Designing a nanobody against an HPt domain-containing protein

The target, from Tyzzerella sp. An114, has this sequence: MPMILKELSEILNIDLATTVARFGNNEMLFVRFIKKFPNDKTYSALCEAVENKDYKAIETSAHTLKGIAANLGLSEIQSFSDNIVIAVRNEKYDDIGELFVTLKSVYQKAIDAISCLE

The starting nanobody is: EVKLVESGGGLVQPGGSLRLSCAASGSNSDMDAMGWYRQTPGKQRDLVADIYDDGEKNYGDSVKGRFTISRDNTKNTVYLQMNSLKPEDTAVYYCYGVGEFARMYWGQGTQVTVSS

Co-folded model of the target and the binder:
Amino acid sequence: MPMILKELSEILNIDLATTVARFGNNEMLFVRFIKKFPNDKTYSALCEAVENKDYKAIETSAHTLKGIAANLGLSEIQSFSDNIVIAVRNEKYDDIGELFVTLKSVYQKAIDAISCLE
Amino acid sequence: EVKLVESGGGLVQPGGSLRLSCAASGSNSDMDAMGWYRQTPGKQRDLVADIYDDGEKNYGDSVKGRFTISRDNTKNTVYLQMNSLKPEDTAVYYCYGVGEFARMYWGQGTQVTVSS
Repeated sequence: MPMILKELSEILNIDLATTVARFGNNEMLFVRFIKKFPNDKTYSALCEAVENKDYKAIETSAHTLKGIAANLGLSEIQSFSDNIVIAVRNEKYDDIGELFVTLKSVYQKAIDAISCLE
Repeated sequence: EVKLVESGGGLVQPGGSLRLSCAASGSNSDMDAMGWYRQTPGKQRDLVADIYDDGEKNYGDSVKGRFTISRDNTKNTVYLQMNSLKPEDTAVYYCYGVGEFARMYWGQGTQVTVSS
């Protein structure tokens, strides 16, 4: 069933007023850009970095993903990406696997919801 | 750092025309969307027009049919042709762009004044 923007914001906990204000109060512009999010290659770069245990690449990709998520109001992805950045910076490398499983879950939730957006 | 620079504003009589330009420059200055907002004192910025990298265009209701937006992707430049200008078009016109990572950029603004 197609989804409208209000429903998307409830599923993903997007502060729609604040987020759309960043896009000049232009909902159509915001919808265009949130629909582009699944095509952004940052998440796949993070997945590759985690597989390779390349901690510098993990930090860079997670930090970039955090920024993208912040601009689009994807607060869960923002928060869990930040947790990975913090873990790398504190040299808590053994924590990254579990943190990534959590991020993967919220990322998939976002992708599925966005795919239903009109 | 991306920088947007507007030009072409000024004073014009009702019924007249102006052409605004906005150029994006700097590292990663390729824009997925560019456009124009305008603001009168004490009011929120209103969409005037925007254009996407695929050529799709949107116009605010009050300017549709009078204004034309266009884009030169080779120069990262957007243009706004403003015809049949009215006193209510008087405003500061701000260029905007949406770049990499859904980041939005704003120009400094250019004044357009429509008065006898």

The target site comprises helical residues Arg22, Phe23, Met28, Leu29, Arg32, Phe33, Lys36, Thr64, Ile68, Asn71 and Leu72, and loop residues Gly24, Asn26 and Asp40. All mutations are in the binder, and numbering runs sequentially along each chain rather than by an antibody scheme. Every structure and binding change here is computed, not measured in the lab.

Problem: In CDR3, Phe101 rests against target Thr64 and Ile68, and its backbone hydrogen-bonds to target Asn71. Does Phe101 to Tyr give the target a stronger partner than the starting design?

Solution: Yes, a stronger one is predicted, and this candidate becomes the running best. Tyrosine keeps the same contacts, so they do not explain the gain, though its hydroxyl may suit the partly polar surroundings.

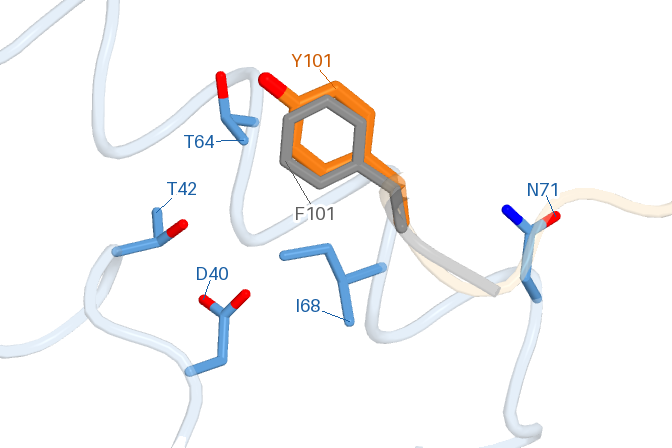
Phe101 to Tyr near target Thr64, Ile68 and Asn71, with the old side chain gray, the new one orange and target residues blue. Dashes in these pictures mark polar contacts in a single prediction; the text goes by what most predictions agree on, which may be fewer bonds.

Problem: Asp32 in CDR1 lies against target Phe33 and forms a salt bridge with target Lys36. Asp53 in CDR2 pairs with target Arg32 and Lys36. Is the effect of Asp32 to Asn with Asp53 to Ser on affinity positive, negative, or null?

Solution: Negative, as modelled. The candidate cannot be placed reliably on the target, perhaps because it sheds negative charge opposite a positive patch.

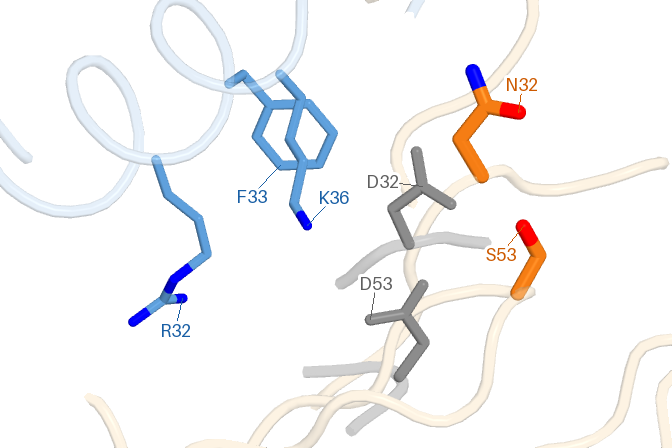
Asp32 to Asn and Asp53 to Ser, with target Arg32, Phe33 and Lys36.

Problem: The same aspartates still face target Arg32, Phe33 and Lys36. What happens to binding when the binder carries Asp32 to Asn with Asp53 to Gly?

Solution: Predicted binding deteriorates sharply, again without a dependable pose. Glycine may add loop flexibility to the cost of the missing charges.

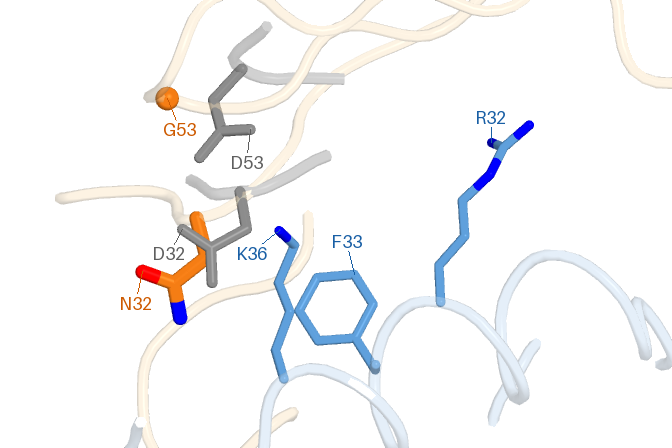
Asp32 to Asn and Asp53 to Gly, with target Arg32, Phe33 and Lys36.

Problem: Glu56 in CDR2 forms a salt bridge with target Arg32. Does Glu56 to Ile make a stronger partner than the running best?

Solution: No, the prediction is about equivalent, so Glu56 stays. Isoleucine only grazes the arginine. This salt bridge seems dispensable, possibly because binder Asp53 and Asp54 already serve that charge.

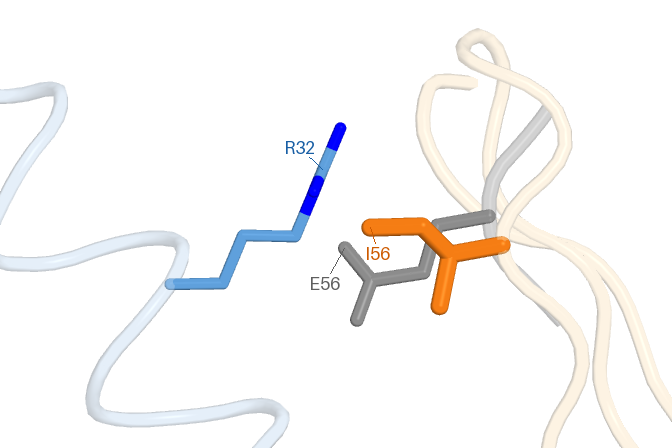
Glu56 to Ile, with target Arg32.

Problem: In CDR2, Tyr52 lies across target Leu29 and Arg32, while Asp54 pairs with that arginine. Is the effect of Tyr52 to Asp with Asp54 to Gln positive, negative, or null?

Solution: The computed effect is negative, and the binding position becomes uncertain. Moving the charge to position 52 probably cannot make up for the lost ring, although either mutation could be responsible.

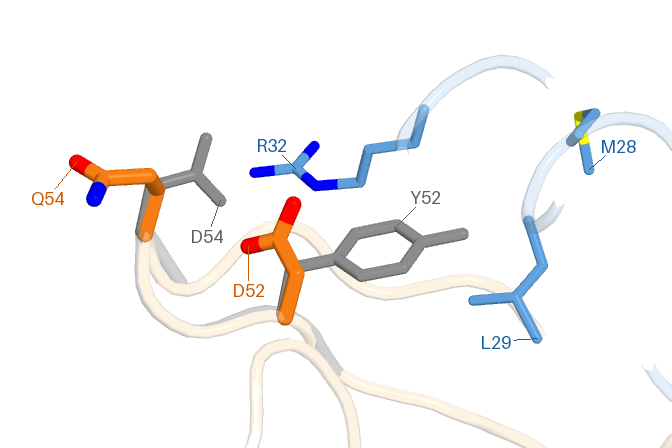
Tyr52 to Asp and Asp54 to Gln, laid onto the earlier design's pose, with target Met28, Leu29 and Arg32.

Problem: Asp50 in CDR2 hydrogen-bonds to target Asn26, and Arg103 in CDR3 brushes target Asn71. What happens to binding with Asp50 to His and Arg103 to Leu?

Solution: It is expected to deteriorate greatly, and no trustworthy arrangement emerges. Histidine may crowd a space suited to aspartate, but its share cannot be separated from leucine's.

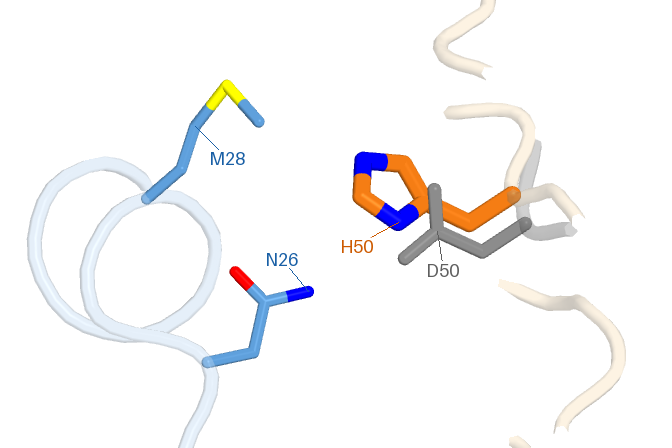
Asp50 to His, with target Asn26 and Met28.

Problem: In CDR3, Gly99 has no lasting target contact, and Arg103 only skims target Asn71. Does Gly99 to Asn with Arg103 to Lys make a stronger partner?

Solution: Yes, a much stronger one in the prediction, and both mutations join the running best. Asn99 just reaches target Phe33, and Lys103 remains marginal at target Asn71. Binder Met104 gains packing on target Gly24, while binder Val98 leaves target Leu29. Such light contacts hardly explain the gain; together the mutations may settle the loop into a better shape.

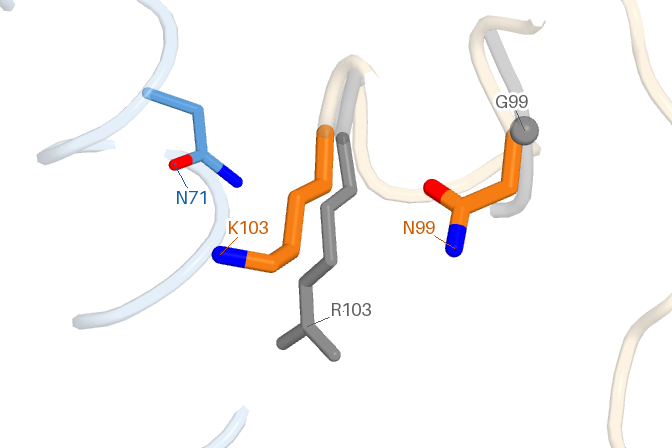
Arg103 to Lys and Gly99 to Asn, with target Asn71.

Problem: Asp32 now presses on target Phe33 and Lys36 and pairs with the lysine, while Asp53 bridges to target Arg32 and Lys36. Is the effect of Asp32 to Leu with Asp53 to Ser positive, negative, or null?

Solution: Negative, by prediction. Leu32 keeps contact with target Phe33, but Ser53 finds no steady partner. Neither position now answers the charge of target Lys36, a plausible reason for the decline.

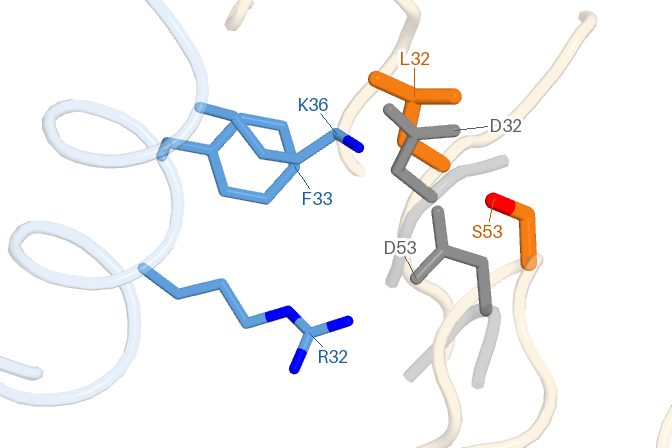
Asp32 to Leu and Asp53 to Ser, with target Arg32, Phe33 and Lys36.

Problem: Tyr52 covers target Leu29 and Arg32, and Asn99 lightly meets target Phe33. What happens to binding with Tyr52 to Leu and Asn99 to Pro?

Solution: Modelled binding falls steeply, and the pose is unreliable. Leucine lacks the flat face that can lie along an arginine, and proline may distort CDR3. Either could contribute.

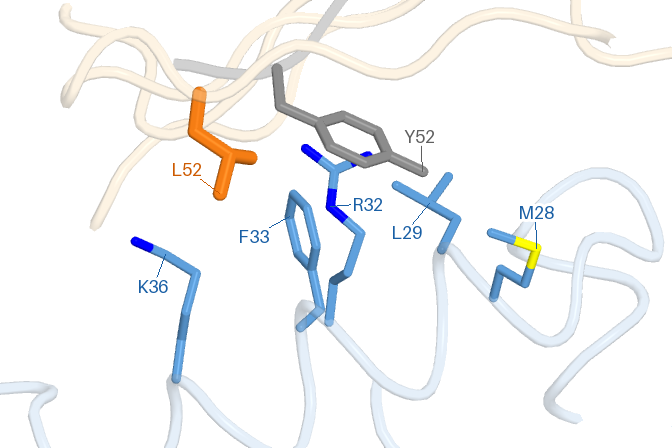
Tyr52 to Leu, with target Leu29, Arg32 and their neighbors.

Problem: Asn58 in CDR2 sits at the edge of target Met28, and Asn99 at the edge of target Phe33. Does Asn58 to Leu with Asn99 to Met make a stronger partner?

Solution: No, a far weaker one is predicted. Leu58 nestles against target Met28, while Met99 stays peripheral. Binder Tyr37 gains a hydrogen bond to the target Phe23 backbone and binder Asp50 one to target Asn26, but binder Met104 leaves target Gly24. The added contacts do not explain the loss; the earlier CDR3 adjustment may have been undone.

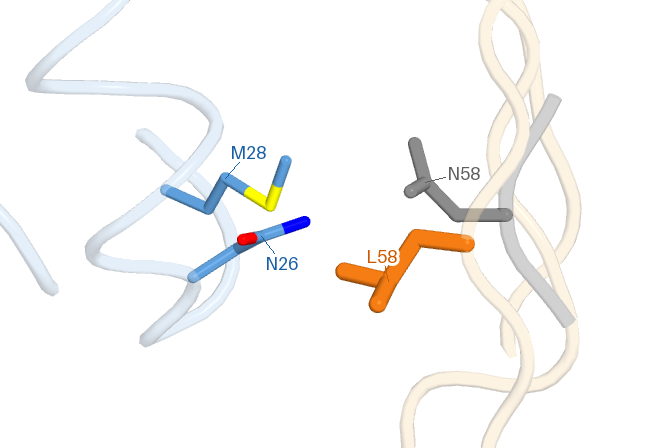
Asn58 to Leu, with target Asn26 and Met28.

Problem: Asp32 touches target Phe33 and pairs with target Lys36, and Glu56 pairs with target Arg32. Is the effect of Asp32 to Leu with Glu56 to Ile positive, negative, or null?

Solution: The predicted effect is positive, and both mutations are carried forward. Leu32 lies against target Phe33 and Lys36, plausibly suiting the ring and the lysine's hydrocarbon stem, while Ile56 scarcely reaches target Arg32. Glu56 to Ile was neutral in an earlier background, which hints at leucine's role without isolating it. Leu32 with Ser53 fared worse, suggesting that Asp53 supplies the charge this patch needs.

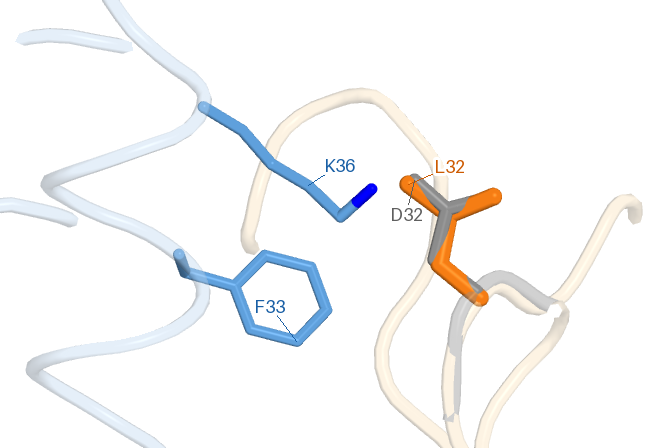
Asp32 to Leu, with target Phe33 and Lys36.

Problem: The ring of Tyr52 still rests on target Leu29 and Arg32. What happens to binding with Tyr52 to Phe?

Solution: It is predicted to deteriorate. Phenylalanine keeps that packing, but binder Asp53 loses its salt bridge to target Arg32, and binder Asn58, which had settled against target Met28, pulls away. Only the hydroxyl is removed, so it may help position CDR2.

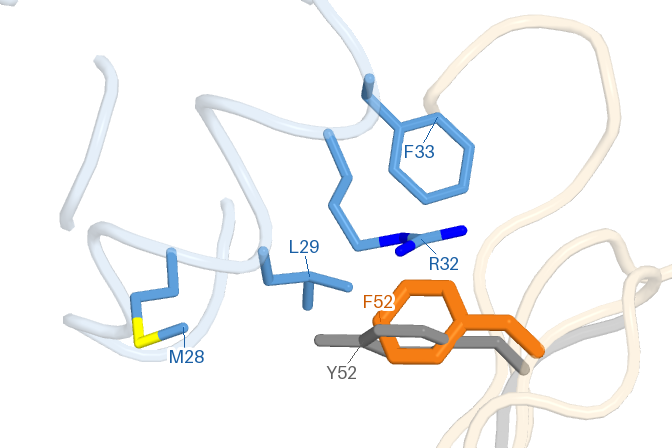
Tyr52 to Phe, with target Met28, Leu29, Arg32 and Phe33.

Problem: Asp50 now only grazes target Asn26. Tyr101 sits on target Thr64 and Ile68, with its backbone bonded to target Asn71. Does Asp50 to Leu with Tyr101 to Thr make a stronger partner?

Solution: No, a much weaker one is expected. Leu50 meets target Leu29, and Thr101 keeps the backbone bond and target Ile68 but loses target Thr64. Binder Tyr37 and Met104 give up contacts at target Gly24 as binder Tyr37 and Tyr96 gain others around target Arg22 and Phe23, and binder Asp53 loses its bridge to target Lys36. A smaller residue at 101, a nonpolar one at 50, or both may shift the whole fit.

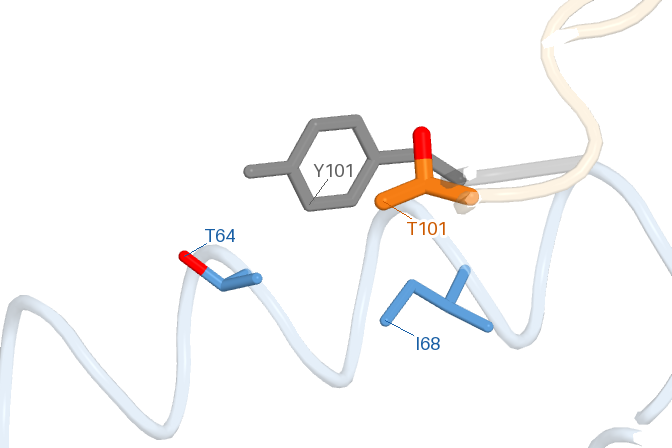
Tyr101 to Thr, with target Thr64 and Ile68.

Problem: Tyr52 contacts target Leu29 and Arg32, and Asp53 pairs with target Arg32 and Lys36. Is the effect of Tyr52 to Asp with Asp53 to Glu positive, negative, or null?

Solution: Strongly negative, as computed. Asp52 pairs with target Arg32 and Glu53 only with target Lys36, while binder Asp54 loses its salt bridge and binder Asn58 leaves target Met28. The extra acid seems to compete with its neighbors while leaving target Leu29 less covered.

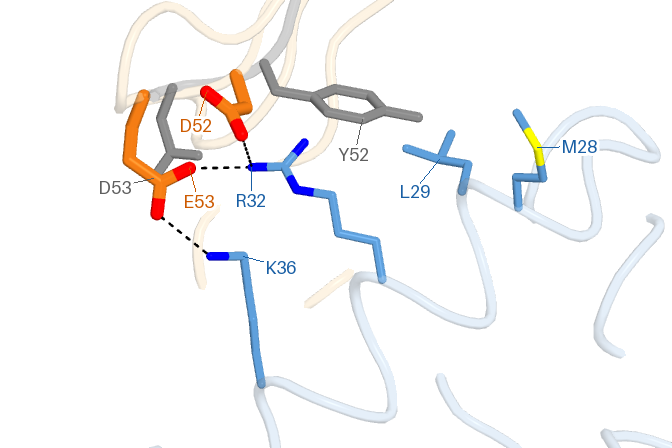
Tyr52 to Asp and Asp53 to Glu, with target Met28, Leu29, Arg32 and Lys36.

Problem: Ala33 in CDR1 tucks against target Phe33. What happens to binding with Ala33 to Pro?

Solution: Predicted binding deteriorates severely. Proline still touches target Phe33, but binder Tyr37 loses its hydrogen bond to target Gly24, and binder Asp53 separates from target Arg32 and Lys36. Proline is rigid and lacks a backbone NH, so it may distort the surface supporting these contacts.

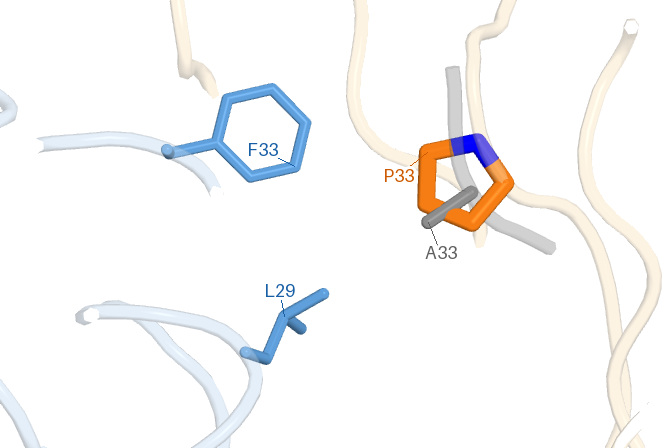
Ala33 to Pro, with target Leu29 and Phe33.

Problem: Lys103 brushes target Asn71, and Met104 lies on target Phe23 and Gly24. Does Lys103 to Arg with Met104 to Arg make a stronger partner?

Solution: No, the prediction is far weaker. Arg103 remains peripheral. Arg104 hydrogen-bonds to target Asn71 and the target Arg22 backbone and touches target Phe23, but brings positive charge close to that arginine. Binder Asp50 and Tyr96 gain contacts, while binder Tyr37 loses its bond to target Gly24 and binder Asp53 its bridge to target Lys36. Repulsion may outweigh the new bonds, though reverting position 103 could also matter.

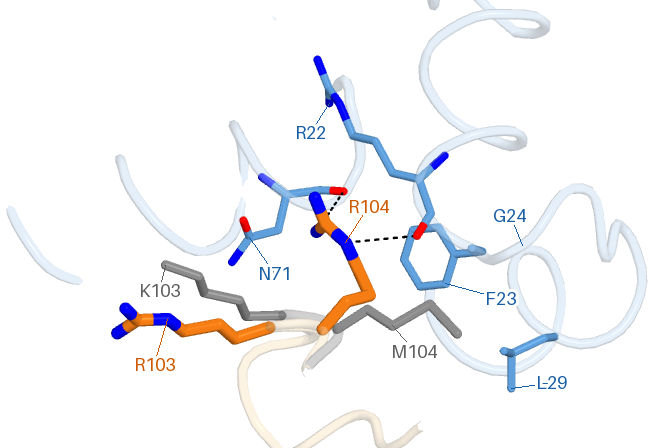
Met104 to Arg and Lys103 to Arg, with target Arg22, Phe23, Gly24 and Asn71.

The overall best carries Asp32 to Leu, Glu56 to Ile, Gly99 to Asn, Phe101 to Tyr and Arg103 to Lys. It has a confidently modelled interface and is predicted to bind far better than the start.

Its sequence is: EVKLVESGGGLVQPGGSLRLSCAASGSNSDMLAMGWYRQTPGKQRDLVADIYDDGIKNYGDSVKGRFTISRDNTKNTVYLQMNSLKPEDTAVYYCYGVNEYAKMYWGQGTQVTVSS

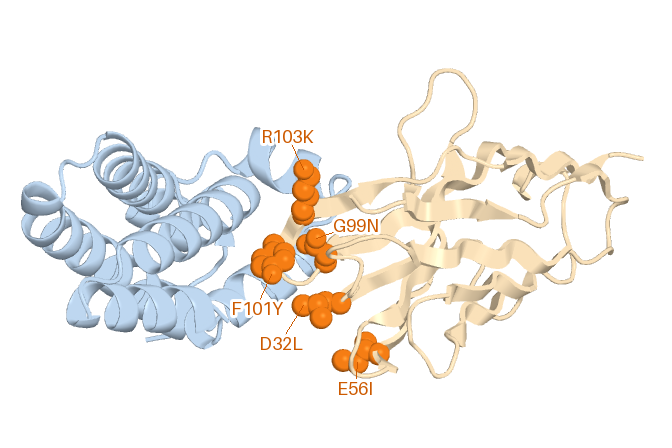
The final complex, with the target pale blue, the binder pale orange and side chains that differ from the start as orange spheres.

For this target, the predictions favor nonpolar packing beside well-placed negative charge. Binder Leu32, Ala33 and Val98 cover target Phe33, while binder Asp53 faces target Arg32 and Lys36, supported at the arginine by binder Asp54. Positions 32 and 56 can do without acids. Tyrosine is preferred at 52, over target Leu29 and Arg32, and at 101, over target Thr64 and Ile68. Binder Met104 and the framework's Tyr37 and Trp106 enclose target Gly24, and binder Asn99 and Lys103 are favored as a pair despite little direct contact.

The predictions discourage proline at 33 and even the loss of the hydroxyl at 52. Less certainly, since these changes came paired with others, they discourage replacing Asp50, Asp53 or Asn99, shrinking residue 101, and putting positive charge at 104 near target Arg22. New contacts tend not to pay when they displace those already holding target Gly24, Arg32 and Lys36.